# Nanobody Substitutions Against RsfS: Worked Rounds

The target is ribosomal silencing factor RsfS, and the binder is a nanobody (VHH). Each chain is numbered sequentially from its first residue.

Target sequence: MRDLAVAALEDAKGQDIQVIDLADRSSFADYMIIVSGTSTRQVKAMSDRLIDNVRAHGIRPLGVEGAREAEWILVDLADVVVHLMLPQTRAFYNLEKLWAAPPASRSLRA

Starting nanobody, the first parent sequence: QVQLVESGGGLVQVGGSLRLSCVVSGSINSNPIYGWYRQAPGKRREMVADILPQGFTIYAGSVKGRFTISRDNAKKTSYLQMNNVKPEDTGVYYCRLWDGGDYWGQGTQVTVSS

Co-folded model of the target and the binder:
Amino acid sequence: MRDLAVAALEDAKGQDIQVIDLADRSSFADYMIIVSGTSTRQVKAMSDRLIDNVRAHGIRPLGVEGAREAEWILVDLADVVVHLMLPQTRAFYNLEKLWAAPPASRSLRA
Amino acid sequence: QVQLVESGGGLVQVGGSLRLSCVVSGSINSNPIYGWYRQAPGKRREMVADILPQGFTIYAGSVKGRFTISRDNAKKTSYLQMNNVKPEDTGVYYCRLWDGGDYWGQGTQVTVSS
């Protein structure tokens, strides 16, 4: 699944494709893929092409979220979750930092 | 000056239900990610659930199908509905807010008894 998704995103001219191995085996997927598109139109087009390519290989996405606004589209391929984002949205959320590191033991006290 | 306050923790019987709430006060960005994490004695803090701005939910395998995360953006609140609880769900539950900054609540104790 991972290699198929990366190939589809490369074919769709996705920018800065990053693959994150989710080392926590209790997490929601084995891999997370993050890719940038230069516009909401390209983000939407990349999402559609990804879905078409995986379906052509007999794989049905579990879900697609955010396609309406297309600033951040999430495609759930079960073992792989793909995040297709505008560059500024990607930089703001910094999902690599959020989910690649173990959760920190921090608290805010009132 | 962002603060996260959990509530709804306590004692619950095996197979029972409990609902946790996390209310955020202070100025936050408009579309945060909310999370719930837990820590059992002697163990690392582990992810339980996340909910993304577009509504996508992520669950740890151990709670999938039993727990539901939700959010109310108008109230700046996230919820964790815990159904069919098991002894291994015992621990301190922390809410997390990710909005370009990383914020955690103080934690609320959940204890599952038979």

Every structure and every binding outcome below is computed from models, and none has been tested at the bench.

## Round 1: I58W/W98I/G100V

Q: Three binder residues change together. In CDR2, Ile58 sits against the target's Phe28 and Trp99. In CDR3, Trp98 lies on the target's Lys97 and Leu98, and its side chain hydrogen-bonds to the backbone of Tyr93; Gly100 only grazes Phe92. Does I58W/W98I/G100V compromise binding relative to the parent sequence?

A: Yes, it is predicted to compromise it plainly, so the parent sequence stays. The model settles on no trustworthy arrangement, leaving no new contacts to read. Isoleucine cannot replace the hydrogen bond from Trp98's side chain, which may contribute, but the three substitutions cannot be separated.

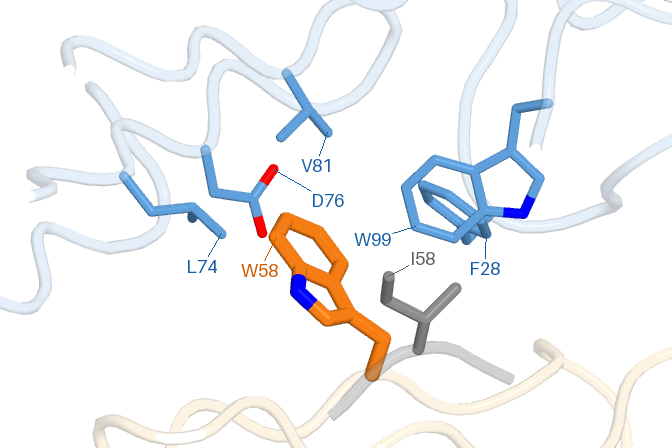
Close-up of I58W, with the old side chain gray, the new one orange, and target residues Phe28, Leu74, Asp76, Val81 and Trp99 blue. Here and below, any dashes link polar atoms that lie close in one sampled model; the text counts only contacts that most of the models share.

## Round 2: D99I

Q: Asp99 in the binder's CDR3 makes only marginal contact with the target's Phe92. Suppose someone swapped in D99I, trading a charge for a greasy side chain. Would that be an upgrade for binding?

A: No, the prediction is more of a wash, and the parent sequence stays. Ile99 touches Phe92 as lightly as Asp99 did. Nearby, the binder's Ser30 gains contact with Phe92 while its Ile33 loses Tyr93. With so little contact at position 99, there is probably little to win or lose.

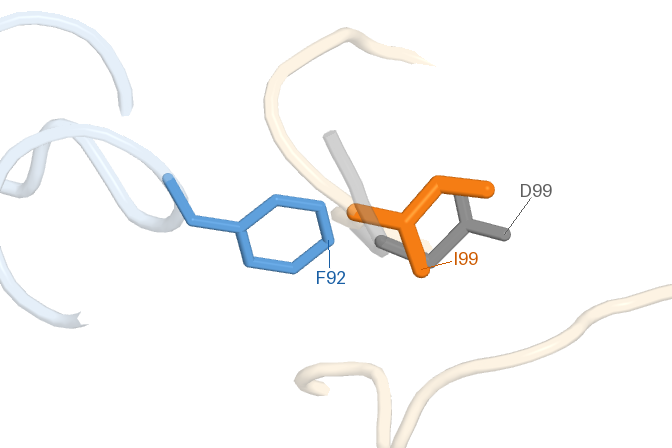
Close-up of D99I beside the target's Phe92.

## Round 3: G100D

Q: Gly100, also in CDR3, has no side chain and just brushes the target's Phe92. Is this binder improved by G100D?

A: It appears not; predicted binding does not change, and the parent sequence is kept. Asp100 now rests against Phe92, as does the neighboring Asp99, and the binder's Trp104 reaches the target's Pro103. The contacts alone do not explain why these additions bring no benefit.

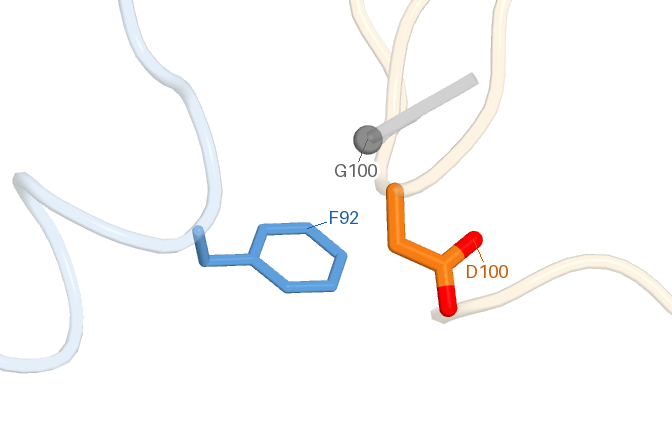
Close-up of G100D beside the target's Phe92.

## Round 4: I58S

Q: Ile58 in CDR2 lies against the target's Phe28 and Trp99. I58S replaces it with something smaller and polar. Is I58S expected to increase the affinity of the binder for the target?

A: No; no change is expected, and the parent sequence stays. Ser58 still meets Phe28 but loses Trp99. That suggests the contact between position 58 and Trp99 is worth little on its own.

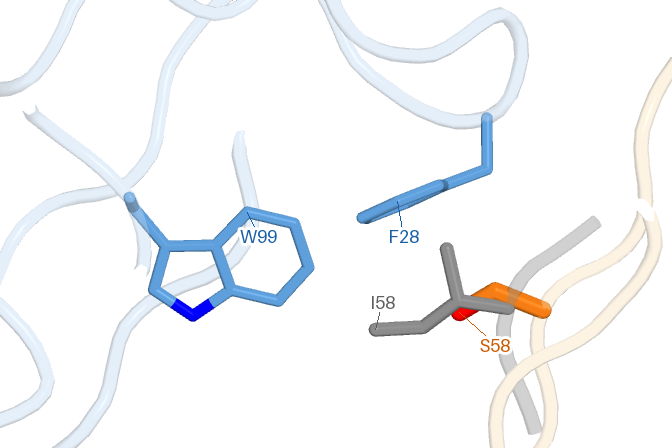
Close-up of I58S, with target residues Phe28 and Trp99.

## Round 5: L52V/I58Y/D99S

Q: In CDR2, Leu52 covers the target's Trp72 and Trp99, and Ile58 covers Phe28 and Trp99. In CDR3, Asp99 skims Phe92. Can you please tell me, is the L52V/I58Y/D99S variant better, worse, or the same as the parent sequence for binding the target?

A: The same, by prediction, so the parent sequence remains. Val52 keeps both tryptophans, and Ser99 still skims Phe92. Tyr58 keeps Phe28 and Trp99, adds Val81, and hydrogen-bonds to His83. The binder's Gln54 also gains a hydrogen bond to the backbone of Trp72. Why these extras yield no net gain is not evident from the contacts.

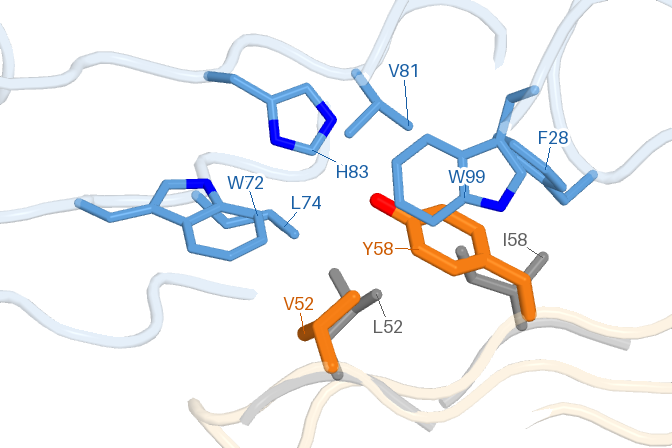
Close-up of I58Y and L52V, with target residues Phe28, Trp72, Leu74, Val81, His83 and Trp99.

## Round 6: N29M/N31L/L52N

Q: Two CDR1 asparagines turn greasy while a CDR2 leucine turns polar. Asn29 rests on the target's Phe92, Asn31 makes a hydrogen bond through its own backbone to Tyr93, and Leu52 covers Trp72 and Trp99. Is the N29M/N31L/L52N variant a stronger binder than the parent sequence?

A: No, it is predicted to be much weaker, and the parent sequence stays. No reliable binding arrangement emerges. A polar asparagine is probably a poor match for the two tryptophans that Leu52 covers, though the round cannot isolate that effect.

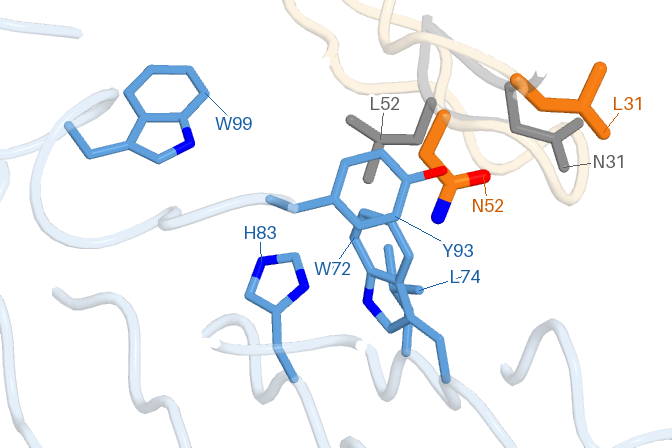
Close-up of L52N and N31L, with target residues Trp72, Leu74, His83, Tyr93 and Trp99.

## Round 7: G100I

Q: Gly100 in CDR3 comes up again, still with only slight contact to the target's Phe92. This time a bulky greasy side chain takes its place. Does G100I compromise binding relative to the parent sequence?

A: No, it is predicted to match it, and the parent sequence is kept. Ile100 settles against Phe92, and the binder's Asp99 joins it. As with aspartate here, more contact with Phe92 brings no predicted gain, so this edge of the interface seems to matter little.

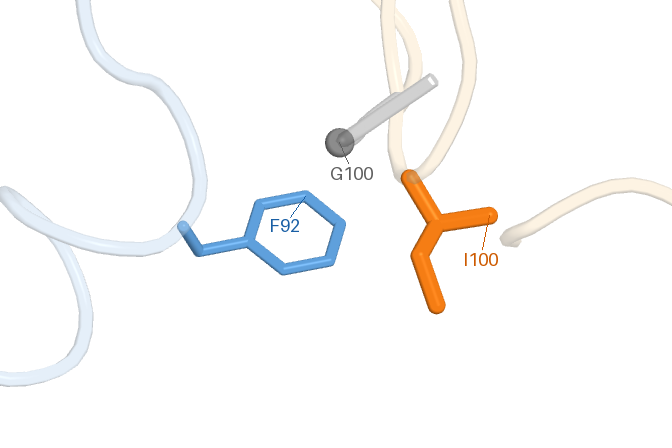
Close-up of G100I beside the target's Phe92.

## Round 8: I58L/R96M/D99Y

Q: Ile58 touches the target's Phe28 and Trp99; in CDR3, Arg96 makes slight contact with Leu98 and Asp99 with Phe92. Suppose someone swapped in I58L/R96M/D99Y. Would that be an upgrade for binding?

A: No, a large downgrade is predicted, and the parent sequence stays. The model gives no dependable pose. Leucine is close to isoleucine in size and greasiness, so the old contacts do not account for so large a loss, and the three substitutions cannot be told apart.

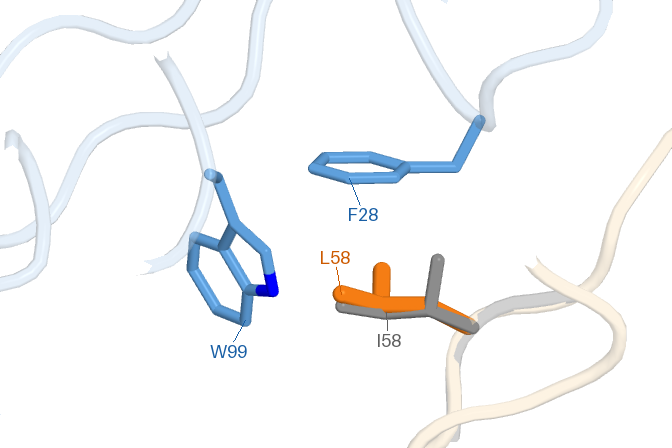
Close-up of I58L, with the variant laid onto the earlier design's pose and target residues Phe28 and Trp99 shown.

## Round 9: F56Y/I58E/R96K

Q: Phe56 in CDR2 lies along the target's Glu65, Leu74 and Asp76. Ile58 sits on Phe28 and Trp99, and Arg96 lightly meets Leu98. Is this binder improved by F56Y/I58E/R96K?

A: It appears not; predicted binding worsens greatly, and the parent sequence stays. The interface cannot be modelled with confidence. Glu58 would set a negative charge against two aromatic residues, a likely mismatch, but its share of the loss is not isolated.

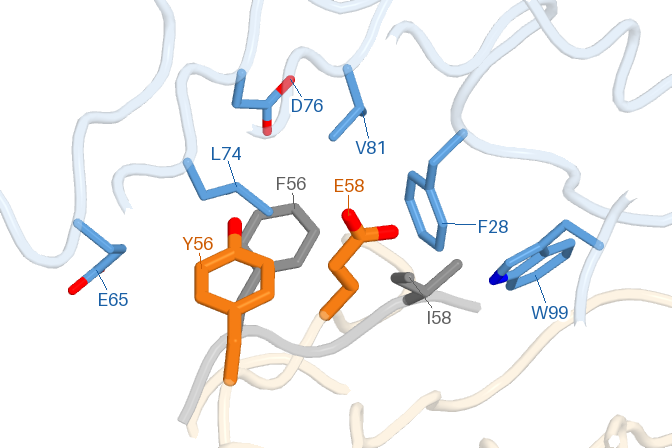
Close-up of F56Y and I58E, with target residues Phe28, Glu65, Leu74, Asp76, Val81 and Trp99.

## Round 10: Q54E/I58F/G100A

Q: Gln54 in CDR2 rests on the target's Trp72, Ile58 on Phe28 and Trp99, and Gly100 grazes Phe92. Is Q54E/I58F/G100A expected to increase the affinity of the binder for the target?

A: No; a plain decrease is expected, and the parent sequence is retained. Again the model commits to no pose. Glu54 brings a charge to a spot facing the aromatic Trp72, which may hurt, yet the combination leaves the cause open.

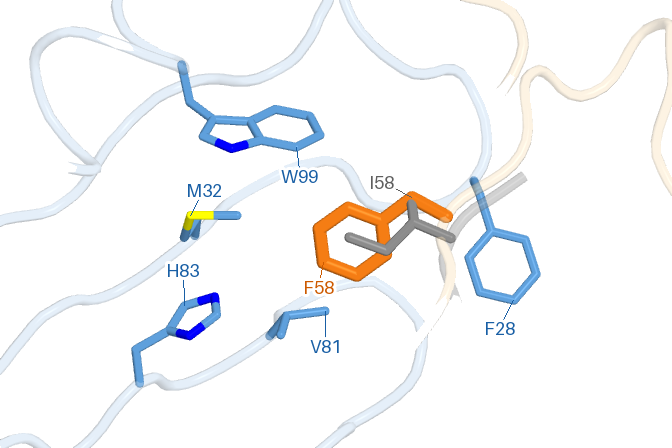
Close-up of I58F, with target residues Phe28, Met32, Val81, His83 and Trp99.

## Round 11: I33W

Q: Ile33 in CDR1 sits against the target's Tyr93. I33W makes the side chain much larger while keeping it greasy. Can you please tell me, is the I33W variant better, worse, or the same as the parent sequence for binding the target?

A: Much worse, by prediction, so the parent sequence stays. No trustworthy arrangement survives, and here a single substitution is responsible. The likeliest reason is size: tryptophan may simply be too big for this position.

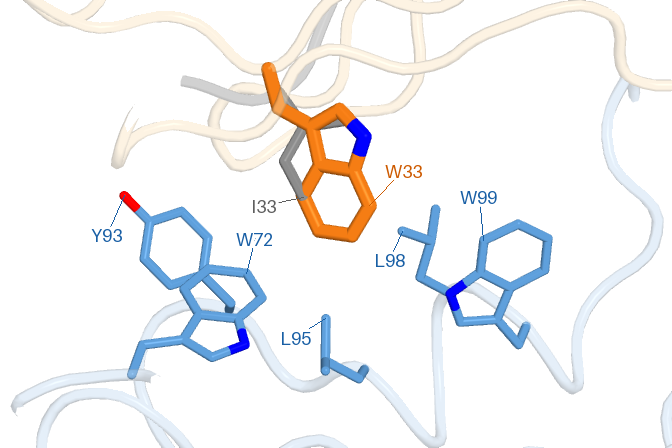
Close-up of I33W, with target residues Trp72, Tyr93, Leu95, Leu98 and Trp99.

## Round 12: N29M/F56R/D99I

Q: Asn29 in CDR1 touches the target's Phe92, as Asp99 in CDR3 does faintly. Phe56 in CDR2 lies along Glu65, Leu74 and Asp76. Is the N29M/F56R/D99I variant a stronger binder than the parent sequence?

A: No, it is predicted to be much weaker, and the parent sequence stays. The model offers no credible interface. D99I alone is neutral in round 2, so the trouble probably involves N29M, F56R or the combination. Arginine gives up Phe56's aromatic ring, which may matter even with acidic residues nearby.

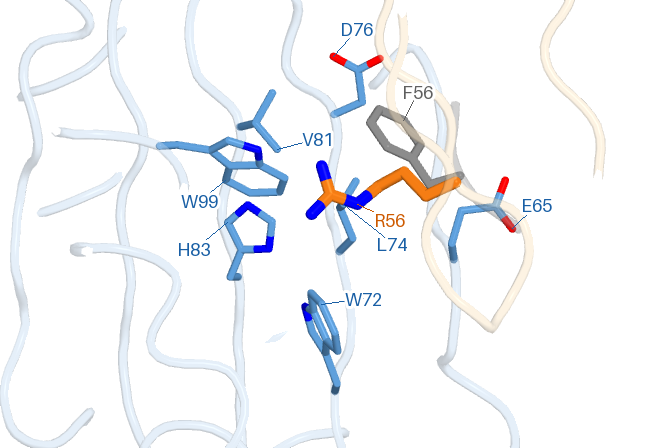
Close-up of F56R, with the variant laid onto the earlier design's pose and target residues Glu65, Trp72, Leu74, Asp76, Val81, His83 and Trp99 shown.

## Round 13: D50N

Q: Asp50 in CDR2 hydrogen-bonds to the target's Trp99. D50N keeps a similar size but removes the negative charge. Does D50N compromise binding relative to the parent sequence?

A: No, it is predicted to match it, and the parent sequence stays. Asn50 makes only faint contact with Trp99, and the hydrogen bond is gone. That bond therefore seems to add little to predicted binding.

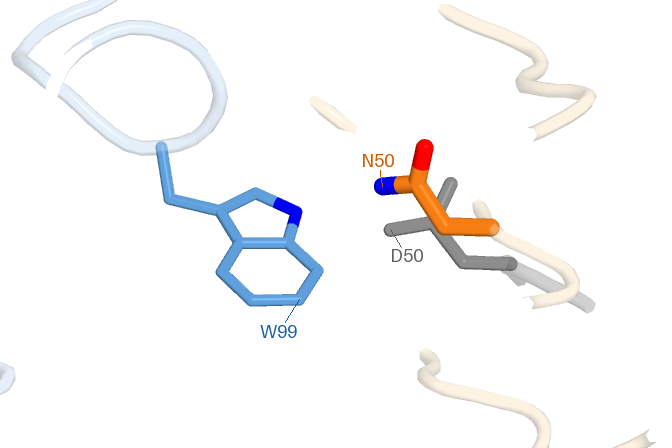
Close-up of D50N beside the target's Trp99.

## Round 14: Q54H/F56Y/R96W

Q: Gln54 rests on the target's Trp72, Phe56 lies along Glu65, Leu74 and Asp76, and Arg96 just reaches Leu98. Suppose someone swapped in Q54H/F56Y/R96W. Would that be an upgrade for binding?

A: Yes, a plain upgrade is predicted, and this variant becomes the parent sequence. His54 spans Glu65, Trp72 and Leu74. Tyr56 keeps its predecessor's contacts and adds a hydrogen bond to Asp76, while Trp96 lies firmly on Leu98. The binder shifts on the target: Ser30 and Asp99 gain Phe92, Ile33 loses its close contact with Tyr93, and Asp50 loses its hydrogen bond. Broader aromatic contact probably helps, but credit cannot be divided among the three.

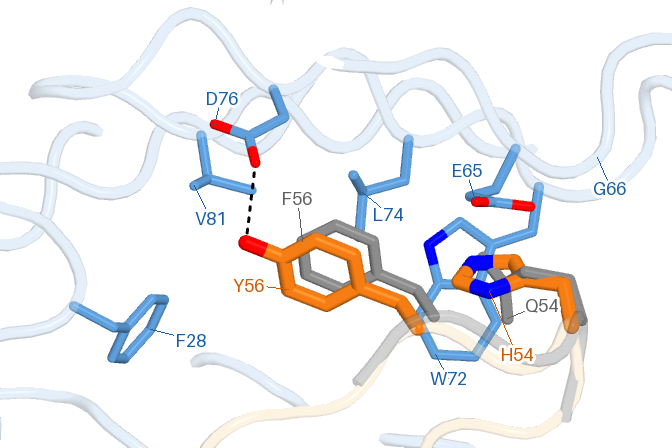
Close-up of F56Y and Q54H, with target residues Phe28, Glu65, Gly66, Trp72, Leu74, Asp76 and Val81.

## Round 15: Y56W

Q: Tyr56 in the new parent sequence lies along the target's Glu65, Leu74 and Asp76, with a hydrogen bond to Asp76. Is this binder improved by Y56W?

A: It appears not; predicted binding plainly worsens, and the parent sequence stays. Trp56 keeps Glu65 and Leu74 but loses Asp76 altogether, hydrogen bond included. At the target's Phe92, the binder's Asn29 takes over from Ser30. Losing tyrosine's polar hydroxyl near Asp76 is the likely cost.

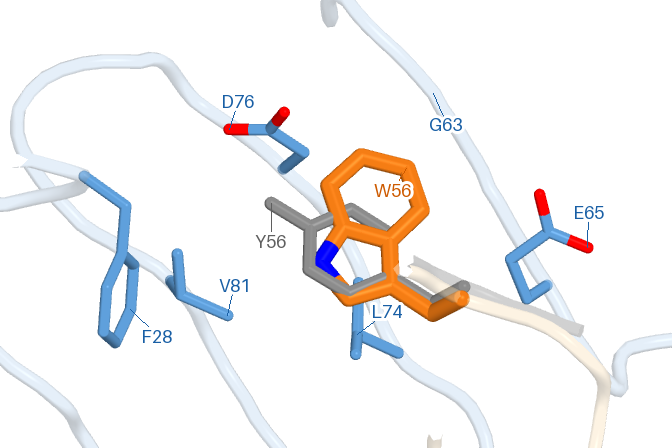
Close-up of Y56W, with target residues Phe28, Gly63, Glu65, Leu74, Asp76 and Val81.

## Round 16: H54I

Q: His54 in CDR2 spans the target's Glu65, Trp72 and Leu74. H54I swaps its ring for a compact greasy side chain. Is H54I expected to increase the affinity of the binder for the target?

A: Yes, a plain increase is expected, and this variant becomes the parent sequence. Ile54 keeps all three contacts and adds Gly66. A nonpolar side chain probably suits Trp72 and Leu74 better than histidine does.

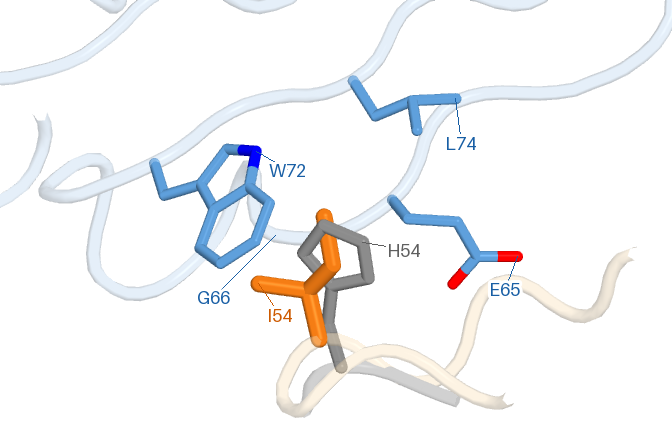
Close-up of H54I, with target residues Glu65, Gly66, Trp72 and Leu74.

## Round 17: I33D

Q: In the current parent sequence, Ile33 in CDR1 has only light contact with the target's Trp72, Tyr93, Leu95, Leu98 and Trp99. Can you please tell me, is the I33D variant better, worse, or the same as the parent sequence for binding the target?

A: Much worse, by prediction, and the parent sequence stays. The model loses any convincing pose. Aspartate probably fails because it places a charge among mostly greasy and aromatic neighbors.

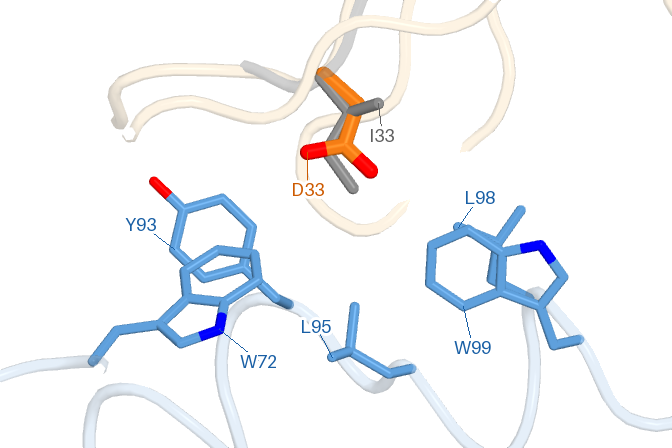
Close-up of I33D, with the variant laid onto the earlier design's pose and target residues Trp72, Tyr93, Leu95, Leu98 and Trp99 shown.

## The best design

The round 16 variant finishes as the overall best. It differs from the starting nanobody by Q54I/F56Y/R96W and is predicted to bind far more strongly.

Final sequence: QVQLVESGGGLVQVGGSLRLSCVVSGSINSNPIYGWYRQAPGKRREMVADILPIGYTIYAGSVKGRFTISRDNAKKTSYLQMNNVKPEDTGVYYCWLWDGGDYWGQGTQVTVSS

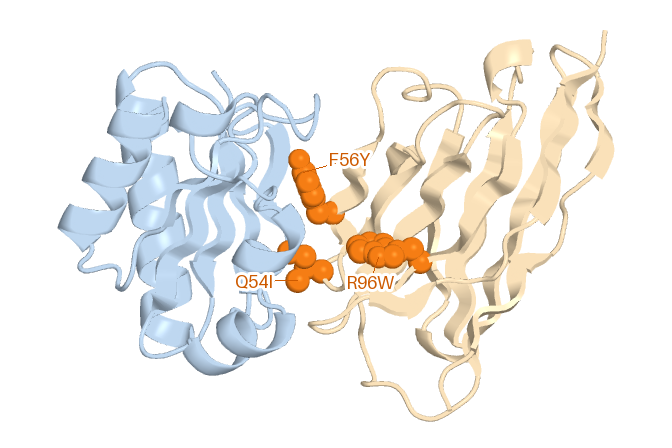
The whole final complex, with the target pale blue, the binder pale orange, and the side chains that differ from the start shown as orange spheres.

## What this target wants from a binder

The predictions favor a CDR2 that presents greasy and aromatic side chains to the target's Trp72 and Leu74. At position 54, isoleucine is favored over histidine. At position 56, tyrosine is favored over tryptophan, apparently because it can also hydrogen-bond to Asp76; arginine there appears only in a failing combination. Leu52 can become valine without predicted loss in a neutral combination, while asparagine appears only in a failing one.

Position 33 is the least forgiving: tryptophan and aspartate each fail alone, so a mid-sized, uncharged, greasy residue looks safest. In CDR3, Trp98 is worth keeping for its contacts with Lys97, Leu98 and the backbone of Tyr93, though its replacement is tried only alongside others. Tryptophan at 96 belongs to a successful combination, so its own value remains unproven.

Positions 99 and 100 tolerate several single changes without gain. Position 58 accepts serine alone and tyrosine in company, but tryptophan, leucine, glutamate and phenylalanine appear only in losing combinations. The main things to avoid are a charge or excess bulk at position 33, and the assumption that an added contact always means stronger predicted binding.